# Nanobody design against a Cytophagales ribonuclease P protein

A helix-borne phenylalanine stands out in the site considered here, a surface rich in lysine and arginine on the ribonuclease P protein component from Cytophagales. All structures and outcomes below are computed, and none comes from a binding measurement.

Target sequence: MEGTNHTYRKYSFPKRERLSSKKLIDALFTKGASFYFYPFSVRFLLADENTTCHQFMVSVSKRNFKRAVDRNRIKRLIRESYRLHKHLLDEHLPQGKFLLIAYIYTGKEIHPYDFIESKLVDSFRRLKSKMDQ

Starting nanobody: EVQLVESGGGLVQPGGSLRLSCAASGRTSDIVIIGWFRQAPGQEREFVALIRDDDDSTDYSDSAKGRFTISRDNAKNTVYLQMNSLKPEDTGVYFCAALDYSPVLTVYWGQGTQVTVSS

This is the structural model for those sequences.
Amino acid sequence: MEGTNHTYRKYSFPKRERLSSKKLIDALFTKGASFYFYPFSVRFLLADENTTCHQFMVSVSKRNFKRAVDRNRIKRLIRESYRLHKHLLDEHLPQGKFLLIAYIYTGKEIHPYDFIESKLVDSFRRLKSKMDQ
Amino acid sequence: EVQLVESGGGLVQPGGSLRLSCAASGRTSDIVIIGWFRQAPGQEREFVALIRDDDDSTDYSDSAKGRFTISRDNAKNTVYLQMNSLKPEDTGVYFCAALDYSPVLTVYWGQGTQVTVSS
């Protein structure tokens, strides 16, 4: 099941899906909601109708990982998992609705990809639960 | 808890420069993103610039790009906004904001510092 509304590039992560728009960052800071789902701290907002795709940002805690190479590896693992599974976000959203999402990795070790993948996918269900509240 | 205190605002003529400071105190090791927002009278608060903790990458609003520079001094837990070539439309209250985790992401706001650009 595709899970995305009429998007046929299910596994790509193009530049427009990266959370870099100044307007969307401002909205996330002023309106977003947050939750914790180990190993992630997550902040999200259901975007308005002017947004045409999900917007995703990832960051890694400097407190737990002093070397940039380690942080970049963790970010790559998370981005790859997001790229492969972002279509699942559409399963629980109304047609034409998209999310602005920031994920902060707060784990104290570099977990294997399978662990990160499982946790990221599970966190999408928590996102849906938080939106229904 | 994080406390943010802005300083460096003032009255300046068009074309002039100001350097704003945002001093962070409290549990500052958990700040993920810190940035500057501004609000003119009767307007909504708008994004100006941000810097990310993990790689020092930055983003700017279109109005700030090329004129403003955000930077950080980790030893002093202070973030700066260097504002050059100031215009009357840059007038407003400038707020520092931090996205902090512990473990739930929370946004903290400073009280603001006034910037007035007029002849």
């Amino acid at each position: 099941m595709e899970g995305t509304n009429h998007t046929y590039r299910k596994y790509s992560f193009p530049k427009r899906e990266r959370l870099s728009s100044k307007k969307l960052i401002d909205a996330l800071f002023t309106k977003g909601a947050s939750f914790y789902f180990y190993p992630f701290s997550v902040r999200f907002l259901l975007a308005d109708e002017n947004t045409t795709c999900h917007q995703f940002m990832v960051s890694v805690s400097k407190r737990n990982f002093k070397r940039a190479v380690d942080r970049n590896r963790i970010k790559r693992l998370i981005r790859e998992s997001y790229r492969l599974h972002k279509h699942l976000l559409d399963e629980h959203l109304p047609q034409g609705k998209f999310l602005l999402i920031a994920y902060i990795y707060t784990g104290k070790e570099i977990h294997p990809y399978d662990f990160i993948e499982s946790k990221l996918v599970d966190s999408f269900r928590r996102l849906k639960s938080k939106m229904d509240q | 808890e994080v406390q943010l205190v802005e300083s460096g605002g003032g009255l300046v003529q068009p074309g002039g420069s100001l350097r704003l400071s945002c001093a962070a105190s409290g549990r500052t090791s958990d700040i993920v993103i810190i940035g500057w927002f501004r609000q003119a009278p009767g307007q909504e608060r708008e994004f100006v610039a941000l810097i990310r903790d993990d790689d020092d990458s930055t983003d700017y609003s279109d109005s700030a790009k090329g004129r403003f520079t955000i930077s950080r001094d980790n030893a002093k837990n202070t973030v700066y906004l260097q504002m050059n070539s100031l215009k009357p439309e840059d007038t407003g209250v400038y707020f520092c904001a931090a996205l902090d985790y512990s473990p739930v992401l929370t946004v903290y706001w400073g009280q603001g510092t006034q910037v007035t650009v007029s002849s």

Residues are numbered sequentially along each chain, not by an antibody scheme, and every edit is made in the binder. At the start, binder I33, F37, A97, L99 and V107 surround that phenylalanine, target F29. The binder's CDR2 loop faces target K62, R71 and K75, while CDR3 lies along the target's strands.

Step 1. With D to N at position 54 and D to E at position 59, the design is predicted to bind much more weakly than the start. Binder D54 originally pairs with target K75 and hydrogen bonds to target S59, V60 and R71, whereas binder D59 only grazes the surface. The variant cannot be placed reliably. Losing the charge at 54 is a plausible cause, although the edits are not separated.

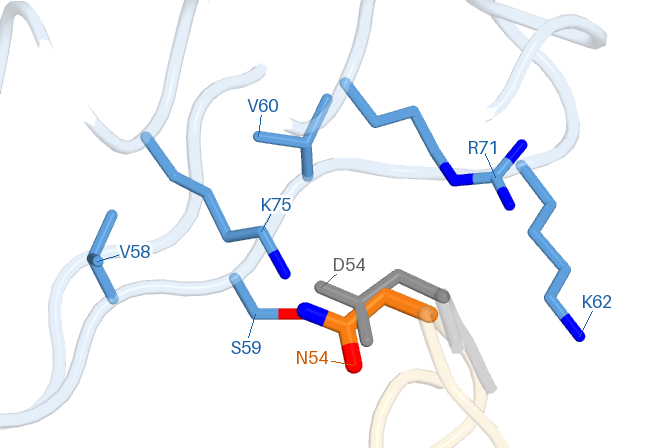
D to N at position 54 is shown near target S59, V60, R71 and K75, with the old side chain gray, the new one orange and target residues blue. The close-ups each come from a single predicted structure, whose polar contacts are dashed; some don't hold up in repeat predictions, and the text doesn't count them.

Step 2. Changing D to H at position 56 and L to H at position 105 gives a variant that greatly underperforms the start in silico. Binder D56 is peripheral, but L105 rests against target S41, V42, R43 and I104 and makes backbone hydrogen bonds to target S34 and S41. Neither histidine holds a contact, and neighbouring binder P103 and V104 also lose interactions. The polar ring probably suits this strand surface poorly.

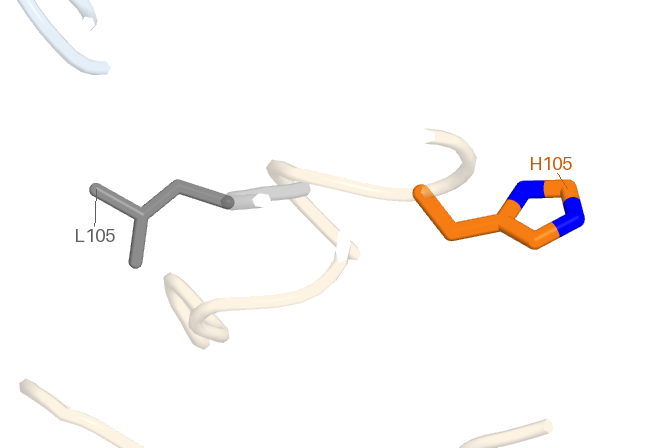
L to H at position 105 is shown with the old binder laid onto the new pose and no target residue near enough to draw.

Step 3. The design carrying D to F at position 54 and L to I at position 105 is predicted to bind more weakly than the start. Binder I105 keeps the leucine's contacts. Binder F54 lies against target K62 and K75 and retains its backbone bond to target R71, but gives up the salt bridge and the bonds to target S59 and V60. These losses make position 54 the likelier cause.

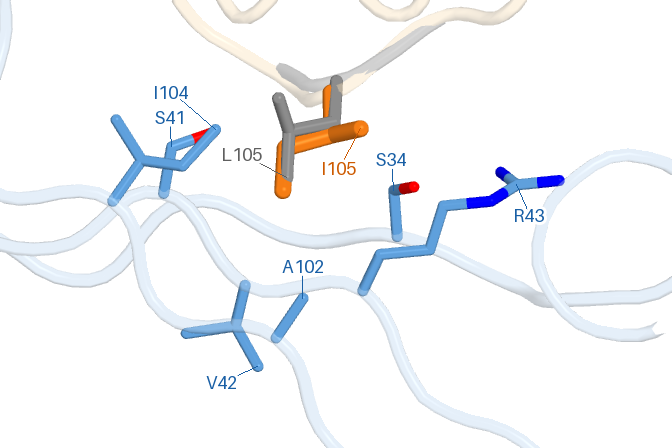
L to I at position 105 is shown among target S34, S41, V42, R43 and I104.

Step 4. A single edit, L to I at position 50, outperforms the start in silico and gives the new running best. Both side chains touch target I25, which binder F47 and D59 now press against as well. Branching closer to the backbone may improve the fit around this helix, apparently enough to offset binder K65 approaching the like-charged target K22.

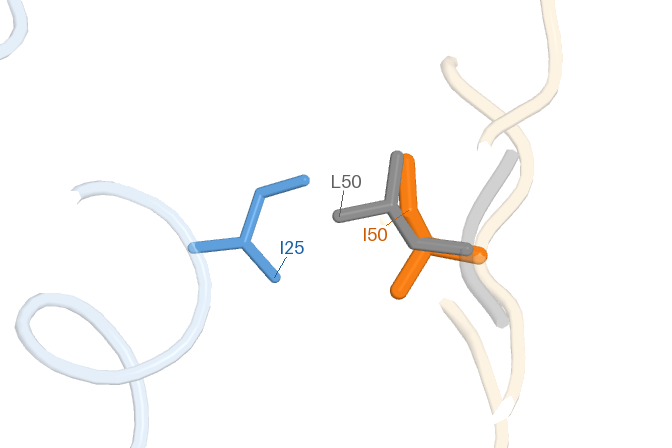
L to I at position 50 is shown beside target I25.

Step 5. Combining D to N at position 53 with L to I at position 105 underperforms the running best in silico. Binder N53 keeps its backbone bond to target K62 but no longer rests against it, and I105 loses the backbone bond to target S41. Binder Y101 gains contact with target I104. Removing an acid beside a lysine may be costly, though neither edit is isolated.

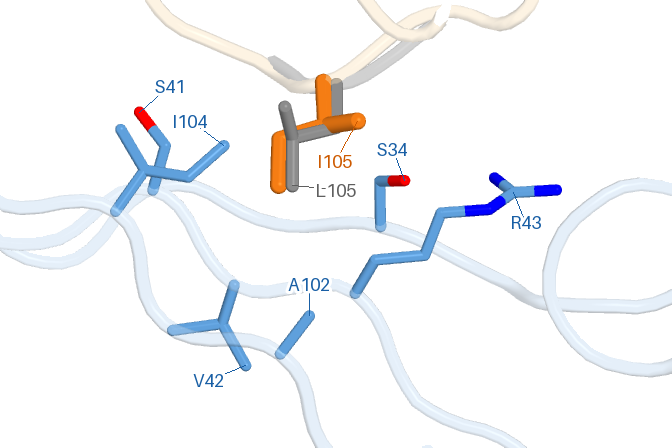
L to I at position 105 appears with target S34, S41, V42, R43 and I104.

Step 6. After D to R at position 53 and L to G at position 105, the nanobody is predicted to bind much more weakly. No dependable complex emerges, so only the old contacts offer clues. Arginine would put positive charge beside target K62, and glycine would remove the side chain covering target V42 and I104.

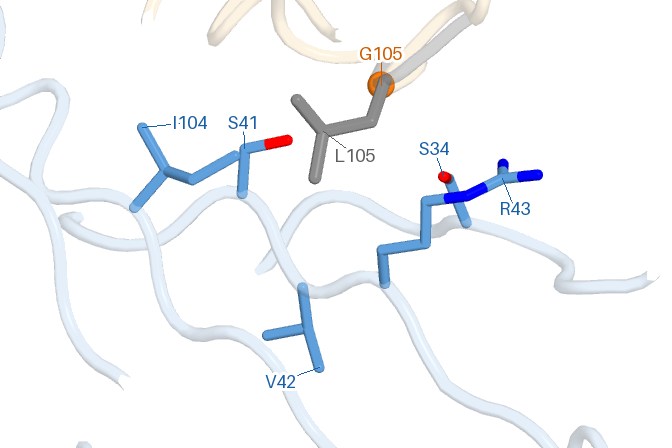
L to G at position 105 is shown with target S34, S41, V42, R43 and I104.

Step 7. With Y to V at position 101 and L to I at position 105, the design is predicted to bind more tightly, and both edits are carried forward. Binder Y101 touches the polar target S41 and T106, whereas V101 meets target I104, plausibly a better hydrophobic match. Binder I105 preserves the leucine's packing without its backbone bond to target S41. That bond therefore seems dispensable, but the gain belongs to the pair.

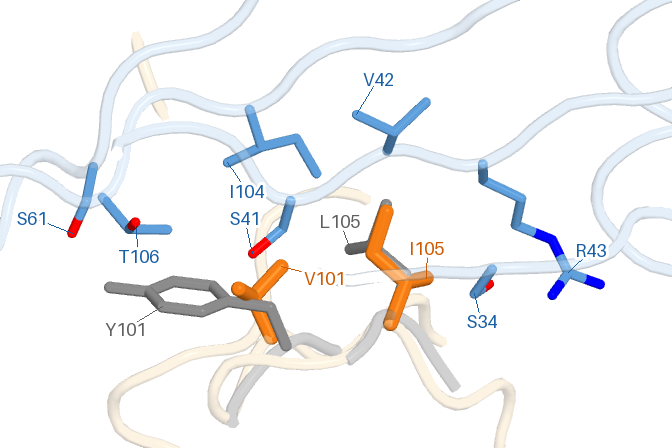
Y to V at position 101 and L to I at position 105 are shown near target S41, R43, I104 and T106.

Step 8. The pairing of L to I at position 99 and V to L at position 107 underperforms the running best in silico. Both positions still touch target F29, but binder W109 loses contact with that ring and binder I105 loses its backbone bond to target S34. Despite some new packing elsewhere, the reshaped side chains may disturb how CDR3 sits.

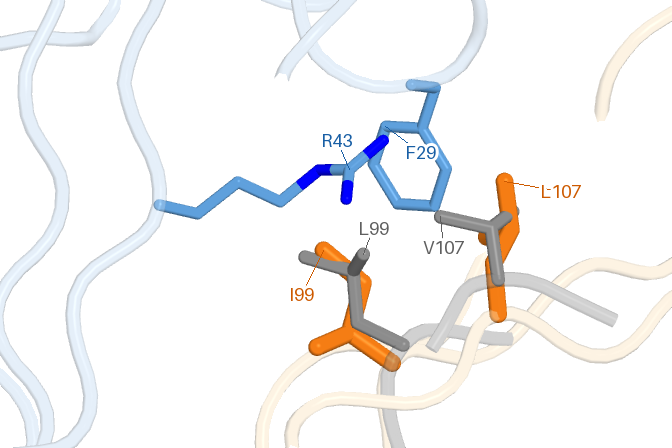
L to I at position 99 and V to L at position 107 are shown with target F29 and R43.

Step 9. Changing D to M at position 54 and V to I at position 101 yields a design predicted to bind much more weakly. Its placement is too uncertain to assign contacts. Methionine cannot reproduce the aspartate's salt bridge to target K75, a limitation shared by asparagine and phenylalanine. Extra bulk against target I104 may also contribute.

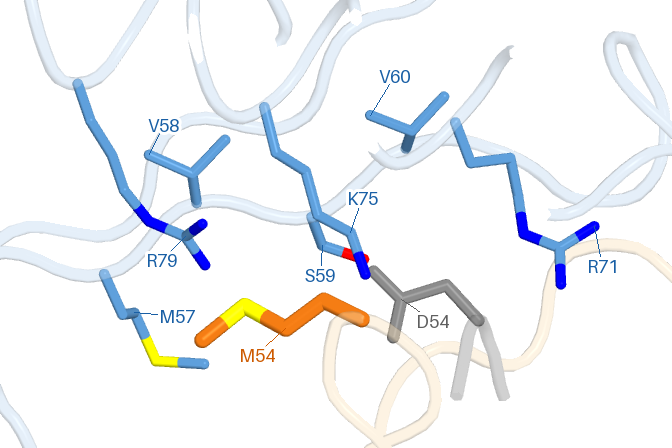
D to M at position 54 is shown among target S59, V60, R71 and K75.

Step 10. On its own, A to L at position 97 underperforms in silico. Leucine touches target F29 as alanine does, while binder I33 loses contact with target M57. In these surroundings, the larger side chain may displace its neighbours without finding a new partner.

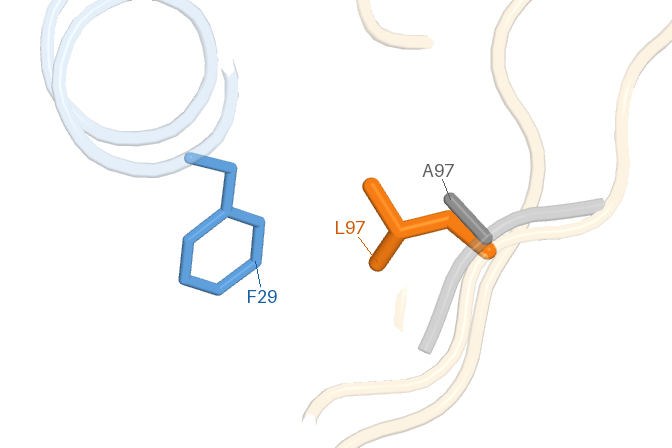
A to L at position 97 is shown beside target F29.

Step 11. The variant with I to V at position 33 and L to N at position 99 is predicted to bind much more weakly. Binder V33 still meets target F29 but falls short of target M57. Binder N99 also touches target F29 and adds a hydrogen bond to the backbone of target L28, while binder W109 leaves the ring. The new bond probably cannot repay the thinner hydrophobic cover.

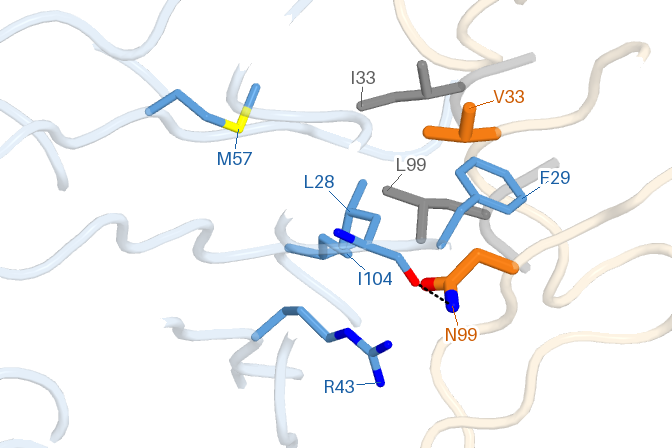
I to V at position 33 and L to N at position 99 are shown near target L28, F29 and M57.

Step 12. Introducing D to E at position 30 and D to E at position 56 leaves predicted binding essentially unchanged, and neither edit is kept. Binder E30 maintains the salt bridge to target R63 and adds packing there, while E56 only brushes target K62. Binder I50 gains contact with target F29 as binder D53 loses its bond to target K62. Both positions appear to tolerate a longer acid.

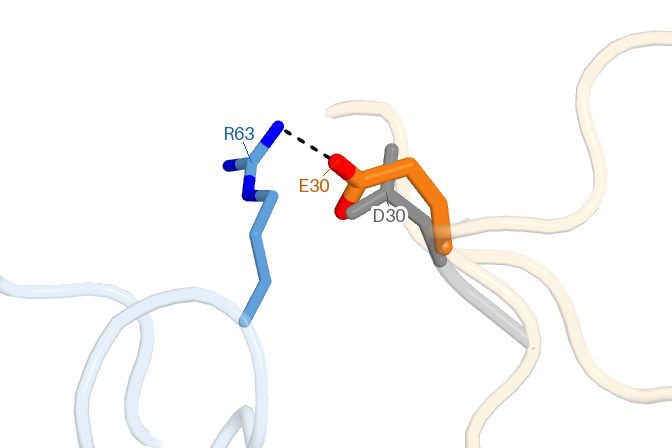
D to E at position 30 is shown beside target R63.

Step 13. With V to F at position 101 and I to G at position 105, the design underperforms in silico. Binder G105 retains the backbone bond to target S34 but loses all of the isoleucine's packing. Binder F101 spreads over target S41, R43 and I104, perhaps compensating in part for the vacated surface.

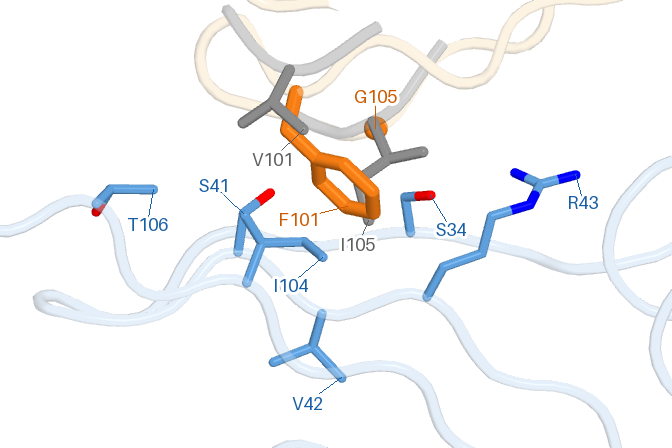
V to F at position 101 and I to G at position 105 are shown with target S34, S41, R43 and I104.

Step 14. Together, A to L at position 97 and A to F at position 98 outperform the running best in silico, and both are carried forward. Binder L97 now spans target I25 and F29. In the framework, binder F37 moves from target D26 and F29 to target I25, and binder R45 reaches target D26. Because L97 alone underperforms in step 10, F98 makes the difference in this combination. It has no stable target contact, so it may act by reshaping the binder.

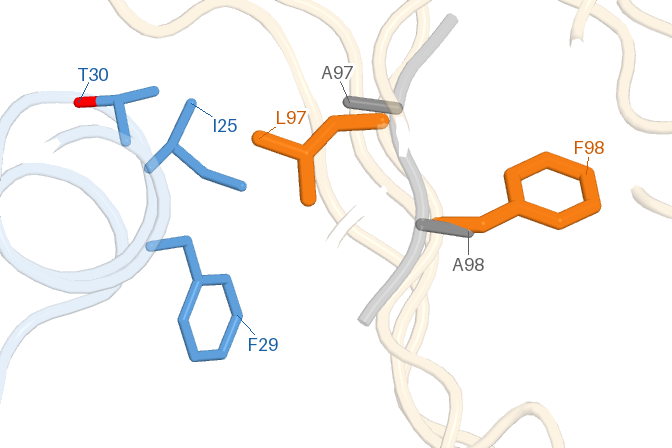
A to L at position 97 and A to F at position 98 are shown with target I25, F29 and T30.

Step 15. Following I to K at position 105, the nanobody is predicted to bind much more weakly. The lysine makes no lasting contact, the binder shifts, and CDR1 loses interactions with target R63. A positive side chain is probably unwelcome where isoleucine lies against target R43 and I104.

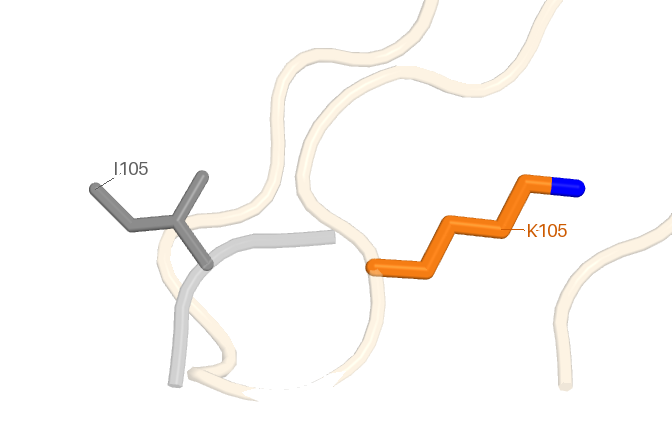
I to K at position 105 is shown with the old binder laid onto the new pose and no target residue within drawing range.

Step 16. The edit L to Y at position 97 greatly underperforms in silico. No reliable binding arrangement is found. Leucine fits against target I25 and F29, and tyrosine may be too large or too polar for that space.

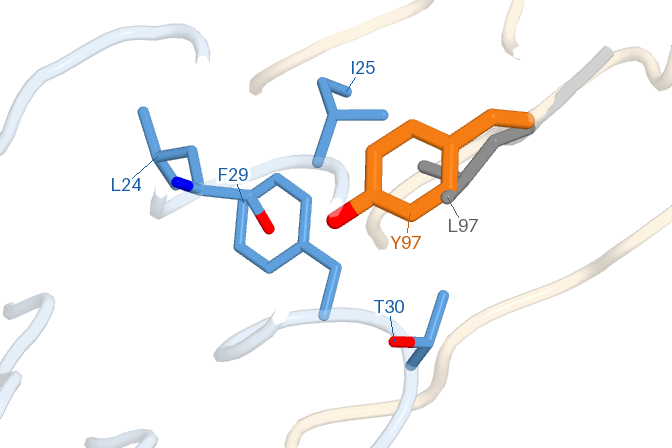
L to Y at position 97 is shown near target L24, I25, F29 and T30, with the variant laid onto the earlier design's pose.

The overall best is the design from step 14, which is predicted to bind much more tightly than the start. Its new residues are I50, L97, F98, V101 and I105.

Final nanobody: EVQLVESGGGLVQPGGSLRLSCAASGRTSDIVIIGWFRQAPGQEREFVAIIRDDDDSTDYSDSAKGRFTISRDNAKNTVYLQMNSLKPEDTGVYFCLFLDVSPVITVYWGQGTQVTVSS

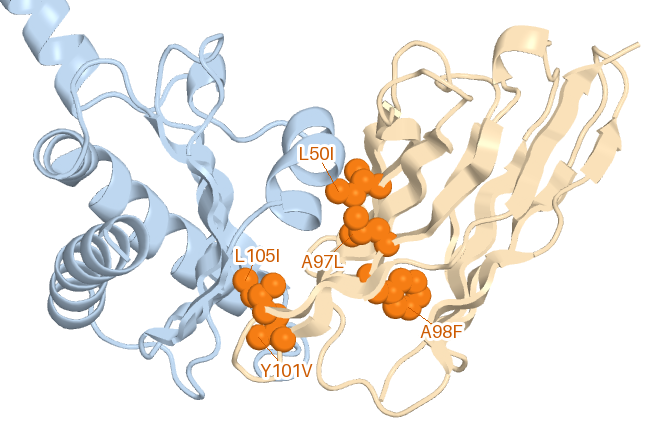
The whole final complex is shown with the target pale blue, the binder pale orange and side chains that differ from the start as orange spheres.

Against this target, the predictions favor closely fitted hydrophobic cover over target I25 and F29, supplied by binder I33, I50, L99 and V107, and by L97 when F98 accompanies it. On the strands around target I104, they favor aliphatic side chains at binder positions 101 and 105, along with backbone hydrogen bonds from CDR3. Toward the basic patch, they favor aspartate at binder position 54 and probably 53, while either acid serves at 30 and 56. Several of these preferences rest on paired edits. The predictions argue against removing the charge at 54, placing histidine, lysine or glycine at 105, using tyrosine at 97, or making the cover over target F29 smaller and more polar.